Researcher: What surface does the binder cover?

Modeller: A mostly helical face of a transposase helix-turn-helix domain-containing protein from Acanthomorphata, mixing hydrophobic and charged side chains. The 66-residue minibinder lays two helices across it. All structures and outcomes here are computed predictions, with no assay behind them.

Researcher: The target sequence is: MVLDSQSRRHKPSVWAFNRVSEWWNIVVPGFTNAQWVQNFRMSEETLDFLCNKLRPVMERQDTSFHECVTLKKRVAIALWKLATGSEYRSSGHLFGVSATTVCWCVQEFCAAAETVLVPE

The starting binder is: MDLKEIAEKKEELLEFLLEFAKMIMKYEKKAKESGDSPELRYELRALMLVYKAVAEHVIEKVLKEQ

Backbone model:
Amino acid sequence: MVLDSQSRRHKPSVWAFNRVSEWWNIVVPGFTNAQWVQNFRMSEETLDFLCNKLRPVMERQDTSFHECVTLKKRVAIALWKLATGSEYRSSGHLFGVSATTVCWCVQEFCAAAETVLVPE
Amino acid sequence: MDLKEIAEKKEELLEFLLEFAKMIMKYEKKAKESGDSPELRYELRALMLVYKAVAEHVIEKVLKEQ
Repeated sequence: MVLDSQSRRHKPSVWAFNRVSEWWNIVVPGFTNAQWVQNFRMSEETLDFLCNKLRPVMERQDTSFHECVTLKKRVAIALWKLATGSEYRSSGHLFGVSATTVCWCVQEFCAAAETVLVPE
Repeated sequence: MDLKEIAEKKEELLEFLLEFAKMIMKYEKKAKESGDSPELRYELRALMLVYKAVAEHVIEKVLKEQ
């Protein structure tokens, strides 16, 4: 009857087993520059540059879905979706977020680009 | 910077330019084939803005030798 609290205490092992992949948290940090370009069409350094350019507009938290998704992850999600043309659900599965979150990331990214990257 | 380092940085720049351009070309083709939806046009414009800003950054990095 009270086993649920003990199960929640072992979240890390159940979490890793029940989640599809920690691709973003474990696999991607080990990418070479070639793998970064293949997956995100730019090196990690260049993606960080892009994130800094977009930060003034994208620096917010969307509390409606209760996920803390960093700015860098939101940009990576958008680039992945746009680069591969994957379905929102498939992209969400890969990054460990909902399809709705992927959709929001793409919309946020496009709006931010229009706001801060337009030439004079 | 010696000739090998210059060649490697130019190759990295060319790889980036090629891969990003391929993505943009695929989007242009998709927009043409699917009737030029407003969503696809918006996404394409965002990608082109990103390409310009990122390419400028990468070119400057190569020219400054880091």

What does p.Ala21Gly do in binder helix 1?

Modeller: It ranks better and is carried forward. Neither residue keeps contact with the target. Binder His57 loses its hydrogen bond to target Glu45, and binder Glu12 nears that like charge, so the contacts don't explain the gain.

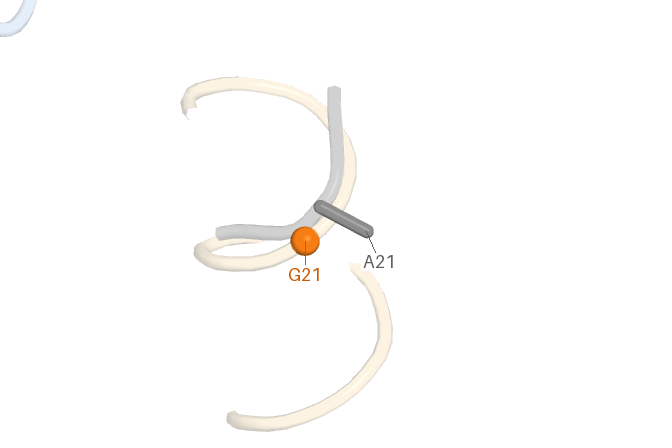
The p.Ala21Gly site, with no target residue near enough to draw; close-ups show old side chains gray, new ones orange and target residues blue. These views use one predicted model apiece and draw its polar contacts as dashes; the text counts only contacts that most of the models share.

Researcher: And p.Glu19Gly with p.Met23Ala, in the same helix?

Modeller: The pair is predicted to be helpful and is kept. Binder position 19 gives up packing against target Val37, while position 23 keeps target Ala83 but loses Arg41. Binder Glu12 now meets target Val37 and Met42 and hydrogen-bonds to the Ser43 backbone. Smaller side chains may let the helix settle differently.

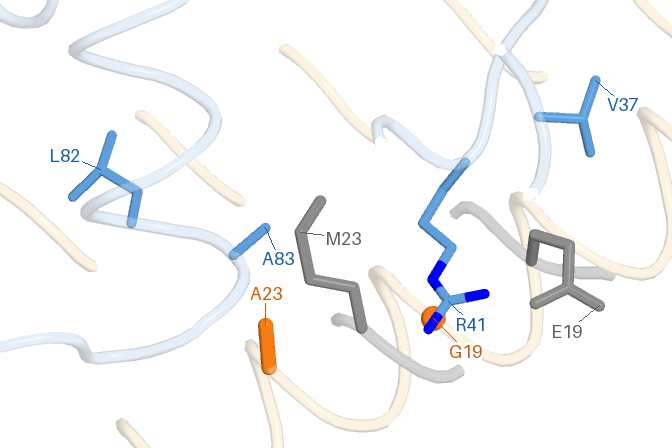
The p.Met23Ala and p.Glu19Gly swaps with target Val37, Arg41, Leu82 and Ala83.

Researcher: What about p.Tyr42Ile, p.Leu49Tyr and p.His57Tyr in helix 2?

Modeller: This mutant ranks worse than the best design so far. Both new tyrosines touch more of the target, but binder position 42 loses its hydrogen bond to the target Ala111 backbone, and binder Arg45 stops packing against target Glu114. Extra contacts need not mean a better fit.

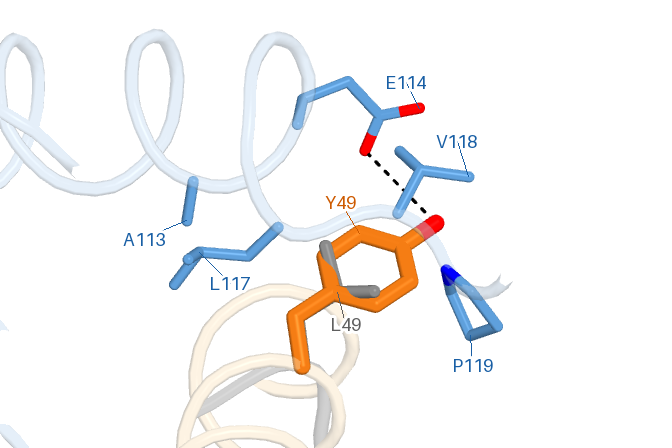
The p.Leu49Tyr swap with target Ala113, Glu114, Leu117, Val118 and Pro119.

Researcher: And p.Phe20Tyr, p.Val50Thr and p.Lys61Gln, across both helices?

Modeller: Predicted binding is improved, making this the best design so far. Binder Tyr20 keeps the old ring's contacts with target Arg41, Met42, Leu79 and Ala83, while the more polar binder Thr50 only grazes target Phe109. Binder Gln61 hydrogen-bonds to target Glu45, whose salt bridge passes from binder Lys61 to Lys9. No single swap can take the credit.

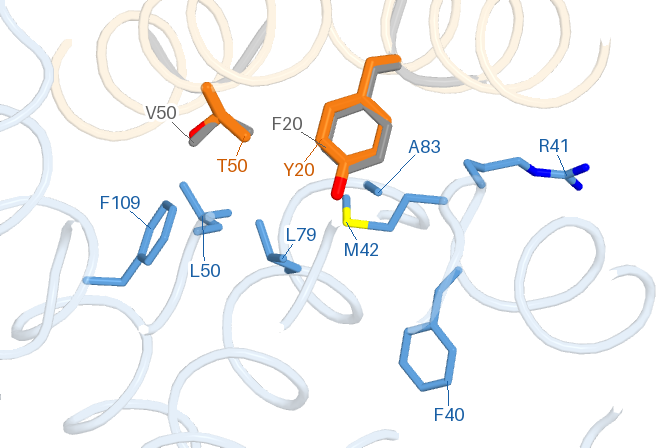
The p.Phe20Tyr and p.Val50Thr swaps with target Arg41, Met42, Leu50, Leu79, Ala83 and Phe109.

Researcher: How do p.Lys26Arg, p.Tyr42Lys and p.His57Phe fare?

Modeller: Predicted binding is unchanged, so they are not kept. Binder Arg26 gains a hydrogen bond to the target Ala83 backbone, while binder positions 42 and 57 lose theirs to target Ala111 and Glu45. These bonds may offset one another or matter little.

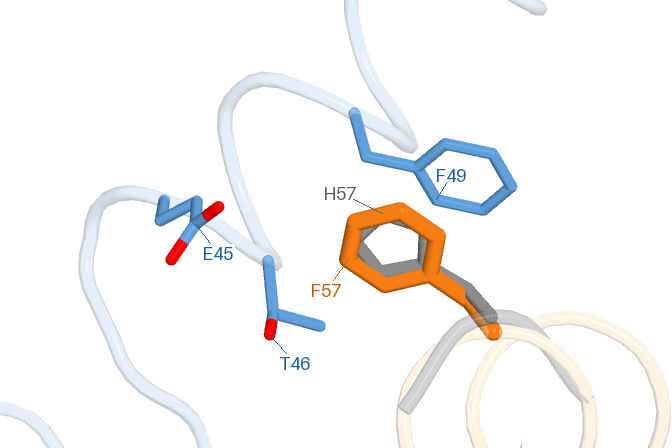
The p.His57Phe swap with target Glu45, Thr46 and Phe49.

Researcher: What about p.Glu12Ser in helix 1, with p.Tyr42Lys?

Modeller: That ranks far worse. Binder Glu12 normally hydrogen-bonds to target Ser43 and Thr46, and serine may be too short to reach them. The mutant cannot be placed reliably, so its contacts are unknown.

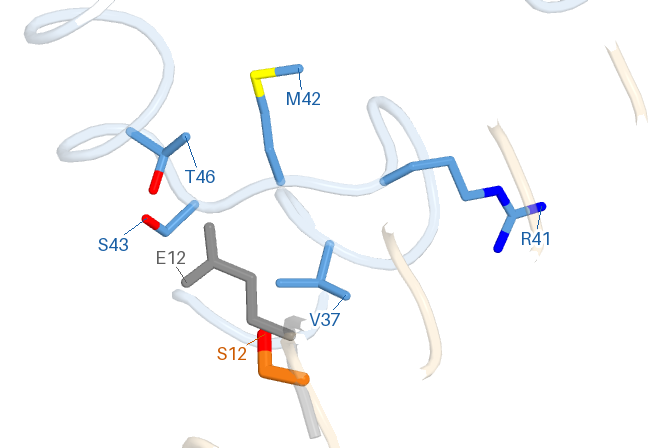
The p.Glu12Ser swap laid onto the earlier design's pose, with target Val37, Met42, Ser43 and Thr46.

Researcher: And p.Tyr42Phe, p.Ala46Ser and p.Leu49Glu, along helix 2?

Modeller: They are expected to hurt greatly, and the binder's position becomes uncertain. Beforehand, binder Ala46 rests against target Phe109 and Cys110, and binder Leu49 against target Ala113, Leu117 and Val118. Burying polar or charged groups on that hydrophobic patch is probably costly.

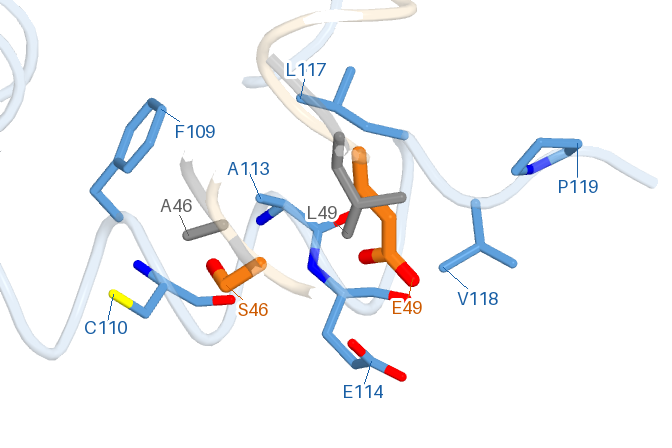
The p.Leu49Glu and p.Ala46Ser swaps laid onto the earlier design's pose, with target Phe109, Cys110, Ala113, Leu117 and Val118.

Researcher: What does p.Lys26Arg do alone?

Modeller: It is predicted to be harmless, but is not adopted. This helix 1 lysine brushes target Thr84, whereas arginine hydrogen-bonds to the target Ala83 backbone. That bond may merely replace one with water.

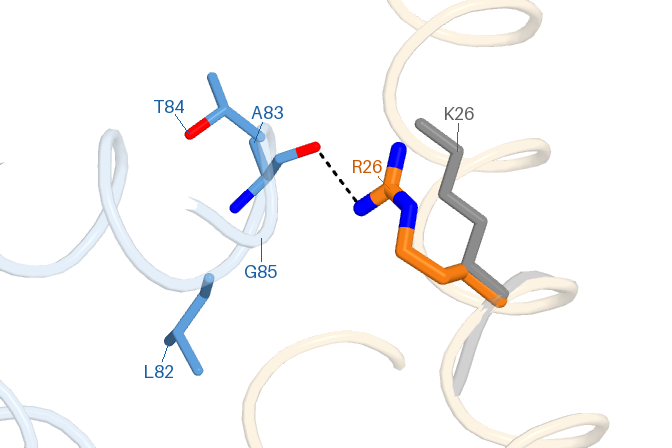
The p.Lys26Arg swap with target Leu82, Ala83, Thr84 and Gly85.

Researcher: And p.His57Phe with p.Leu63Arg, in helix 2?

Modeller: The mutant ranks about the same. Phenylalanine keeps histidine's packing against target Thr46 and Phe49 without the hydrogen bond to Glu45, suggesting a ring suffices. Binder position 63 has no lasting target contact either way.

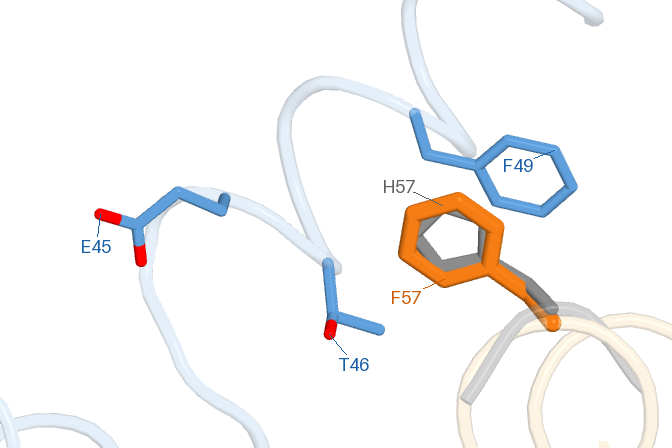
The p.His57Phe swap beside target Glu45, Thr46 and Phe49.

Researcher: How about p.Glu12Ser, p.Lys26Arg and p.Tyr42Lys?

Modeller: Predicted binding is sharply reduced. Binder Ser12 only skims the target, losing glutamate's hydrogen bonds, and binder Glu15 loses its salt bridge to target Arg41. The other two swaps are tolerated alongside p.His57Phe, which points to the loss of Glu12.

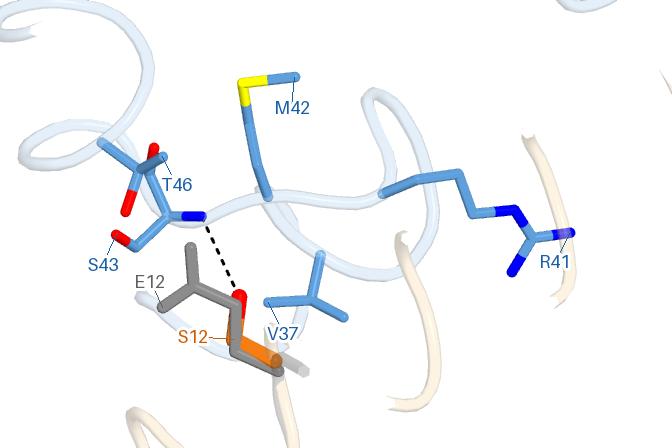
The p.Glu12Ser swap with target Val37, Arg41, Met42, Ser43 and Thr46.

Researcher: And p.Glu11Asp, in helix 1?

Modeller: It is expected to make no difference. The side chain shortens but keeps its charge, and neither version steadily touches the target.

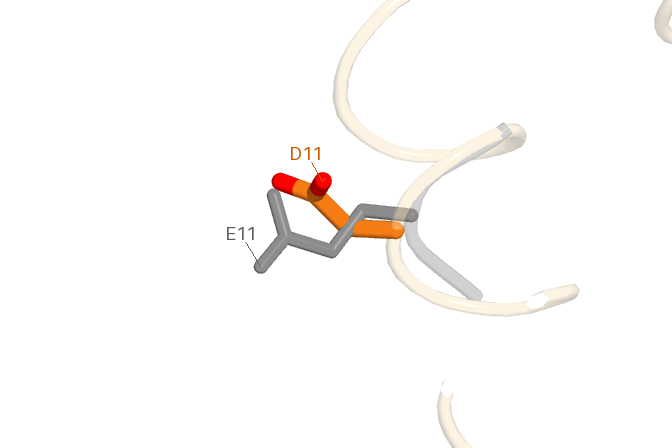
The p.Glu11Asp site, with no target residue close enough to draw.

Researcher: What about p.Glu15Ala, a turn further along?

Modeller: Predicted binding is unchanged. Glutamate lies against target Val37 and forms a salt bridge with Arg41, while alanine scarcely reaches either. That bridge appears dispensable.

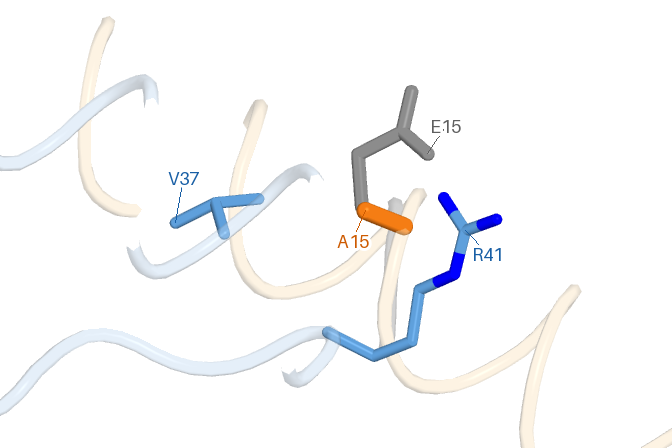
The p.Glu15Ala swap with target Val37 and Arg41.

Researcher: And p.Leu47Arg with p.Ala53Trp, in helix 2?

Modeller: This mutant is predicted to bind far more weakly, with no dependable placement. Binder Leu47 ordinarily sits against target Leu82, and binder Ala53 lightly touches target Phe49 and Leu117. A buried charge, an oversized ring or both could disrupt the fit.

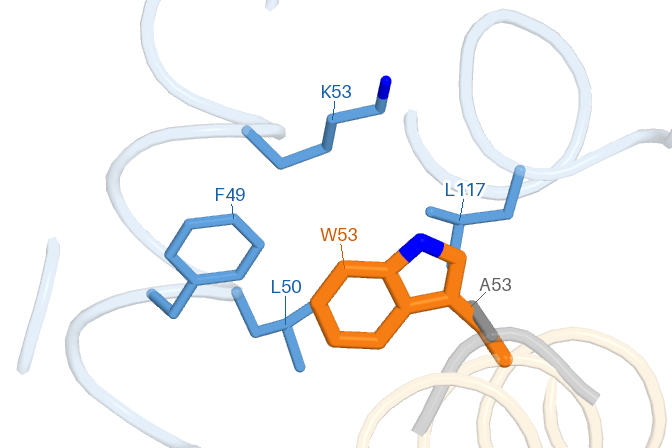
The p.Ala53Trp swap with target Phe49, Leu50, Lys53 and Leu117.

Researcher: How do p.Lys26Arg and p.His57Phe combine?

Modeller: They rank level with the best design so far. Again arginine adds a hydrogen bond to target Ala83, and phenylalanine drops one to target Glu45 while preserving the ring's packing.

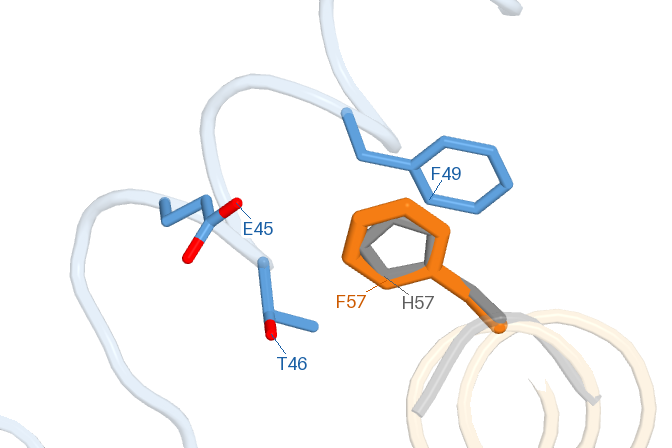
Target Glu45, Thr46 and Phe49 around p.His57Phe.

Researcher: And p.Glu12Ser with p.Leu47Phe?

Modeller: The pair is predicted to be very harmful. Binder Phe47 keeps target Leu82 and adds Ala83, but binder Ser12 lacks the bonds to target Ser43 and Thr46. Every mutant carrying that serine falls steeply, which implicates it, though it never appears alone.

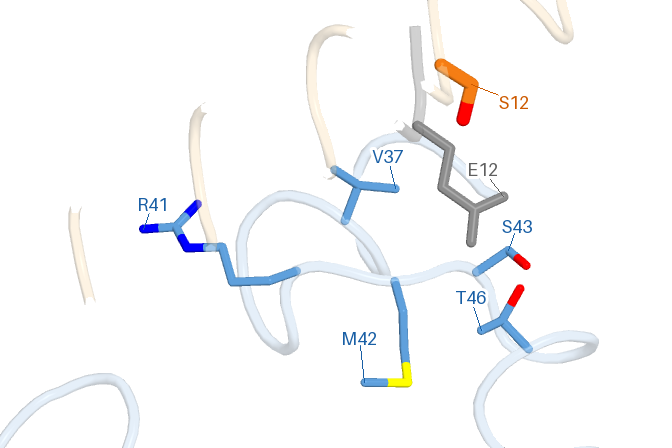
The p.Glu12Ser swap beside target Val37, Arg41, Met42, Ser43 and Thr46.

Researcher: What about p.Lys9Thr, p.Leu49His and p.Thr50Glu?

Modeller: They rank far worse, and no trustworthy pose emerges. The swaps remove the helix 1 lysine that bonds to target Ser43 and Glu45, make a hydrophobic contact polar, and put a charge where threonine grazes target Leu50, Leu79 and Phe109. Any of these could contribute.

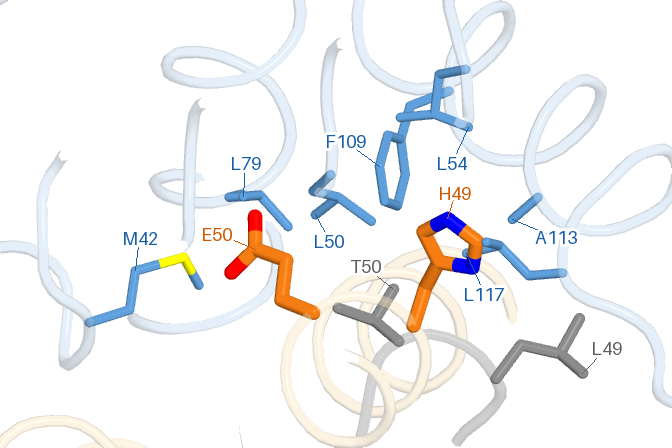
The p.Leu49His and p.Thr50Glu swaps laid onto the earlier design's pose, with target Leu50, Leu79, Phe109, Ala113 and Leu117.

Researcher: And p.Tyr42Ser with p.Ile59Glu, in helix 2?

Modeller: They are predicted to be harmless, without improving the design. Serine loses tyrosine's hydrogen bond to target Ala111 and most of its contact with Cys110, so the ring seems optional. Binder position 59 has no steady target partner before or after.

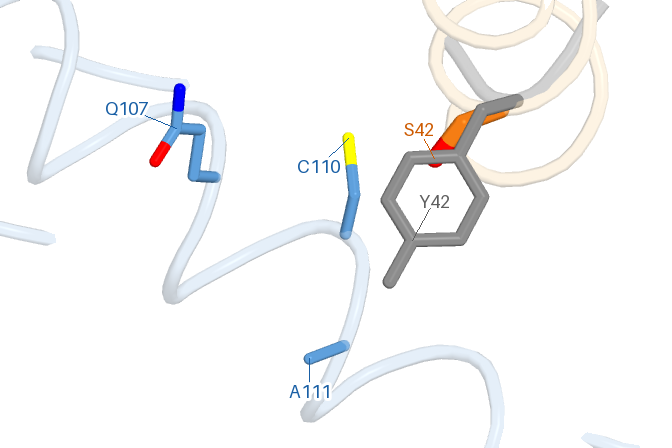
The p.Tyr42Ser swap with target Gln107, Cys110 and Ala111.

Researcher: Which design is best overall?

Modeller: The one carrying p.Glu19Gly, p.Phe20Tyr, p.Ala21Gly, p.Met23Ala, p.Val50Thr and p.Lys61Gln. It ranks far better than the start, with a confidently predicted interface. Its sequence is: MDLKEIAEKKEELLEFLLGYGKAIMKYEKKAKESGDSPELRYELRALMLTYKAVAEHVIEQVLKEQ

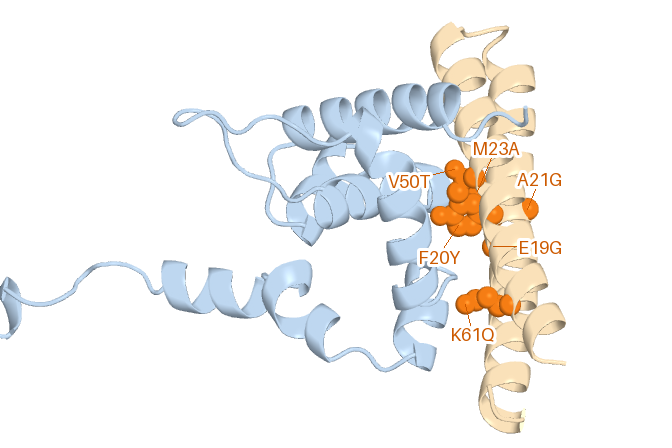
The whole final complex, target pale blue and binder pale orange, with side chains that differ from the start as orange spheres.

Researcher: What does this target want from a binder?

Modeller: On helix 1, the predictions favor Glu12, reaching target Ser43 and Thr46. The best design also has Lys9 beside target Glu45, aromatic rings at 16 and 20 over target Arg41 and Met42, and small residues at 19, 21 and 23.

On helix 2, they favor small side chains at 46 and 53, leucines at 47 and 49 against the target's hydrophobic surface, an uncharged residue at 50, and a ring at 57 against target Thr46 and Phe49. Much of this is inferred from combined swaps. Binder positions 11, 15, 26, 42, 59 and 63 tolerate some change. The predictions argue against shortening Glu12, crowding position 53, or placing charges at 47, 49 or 50.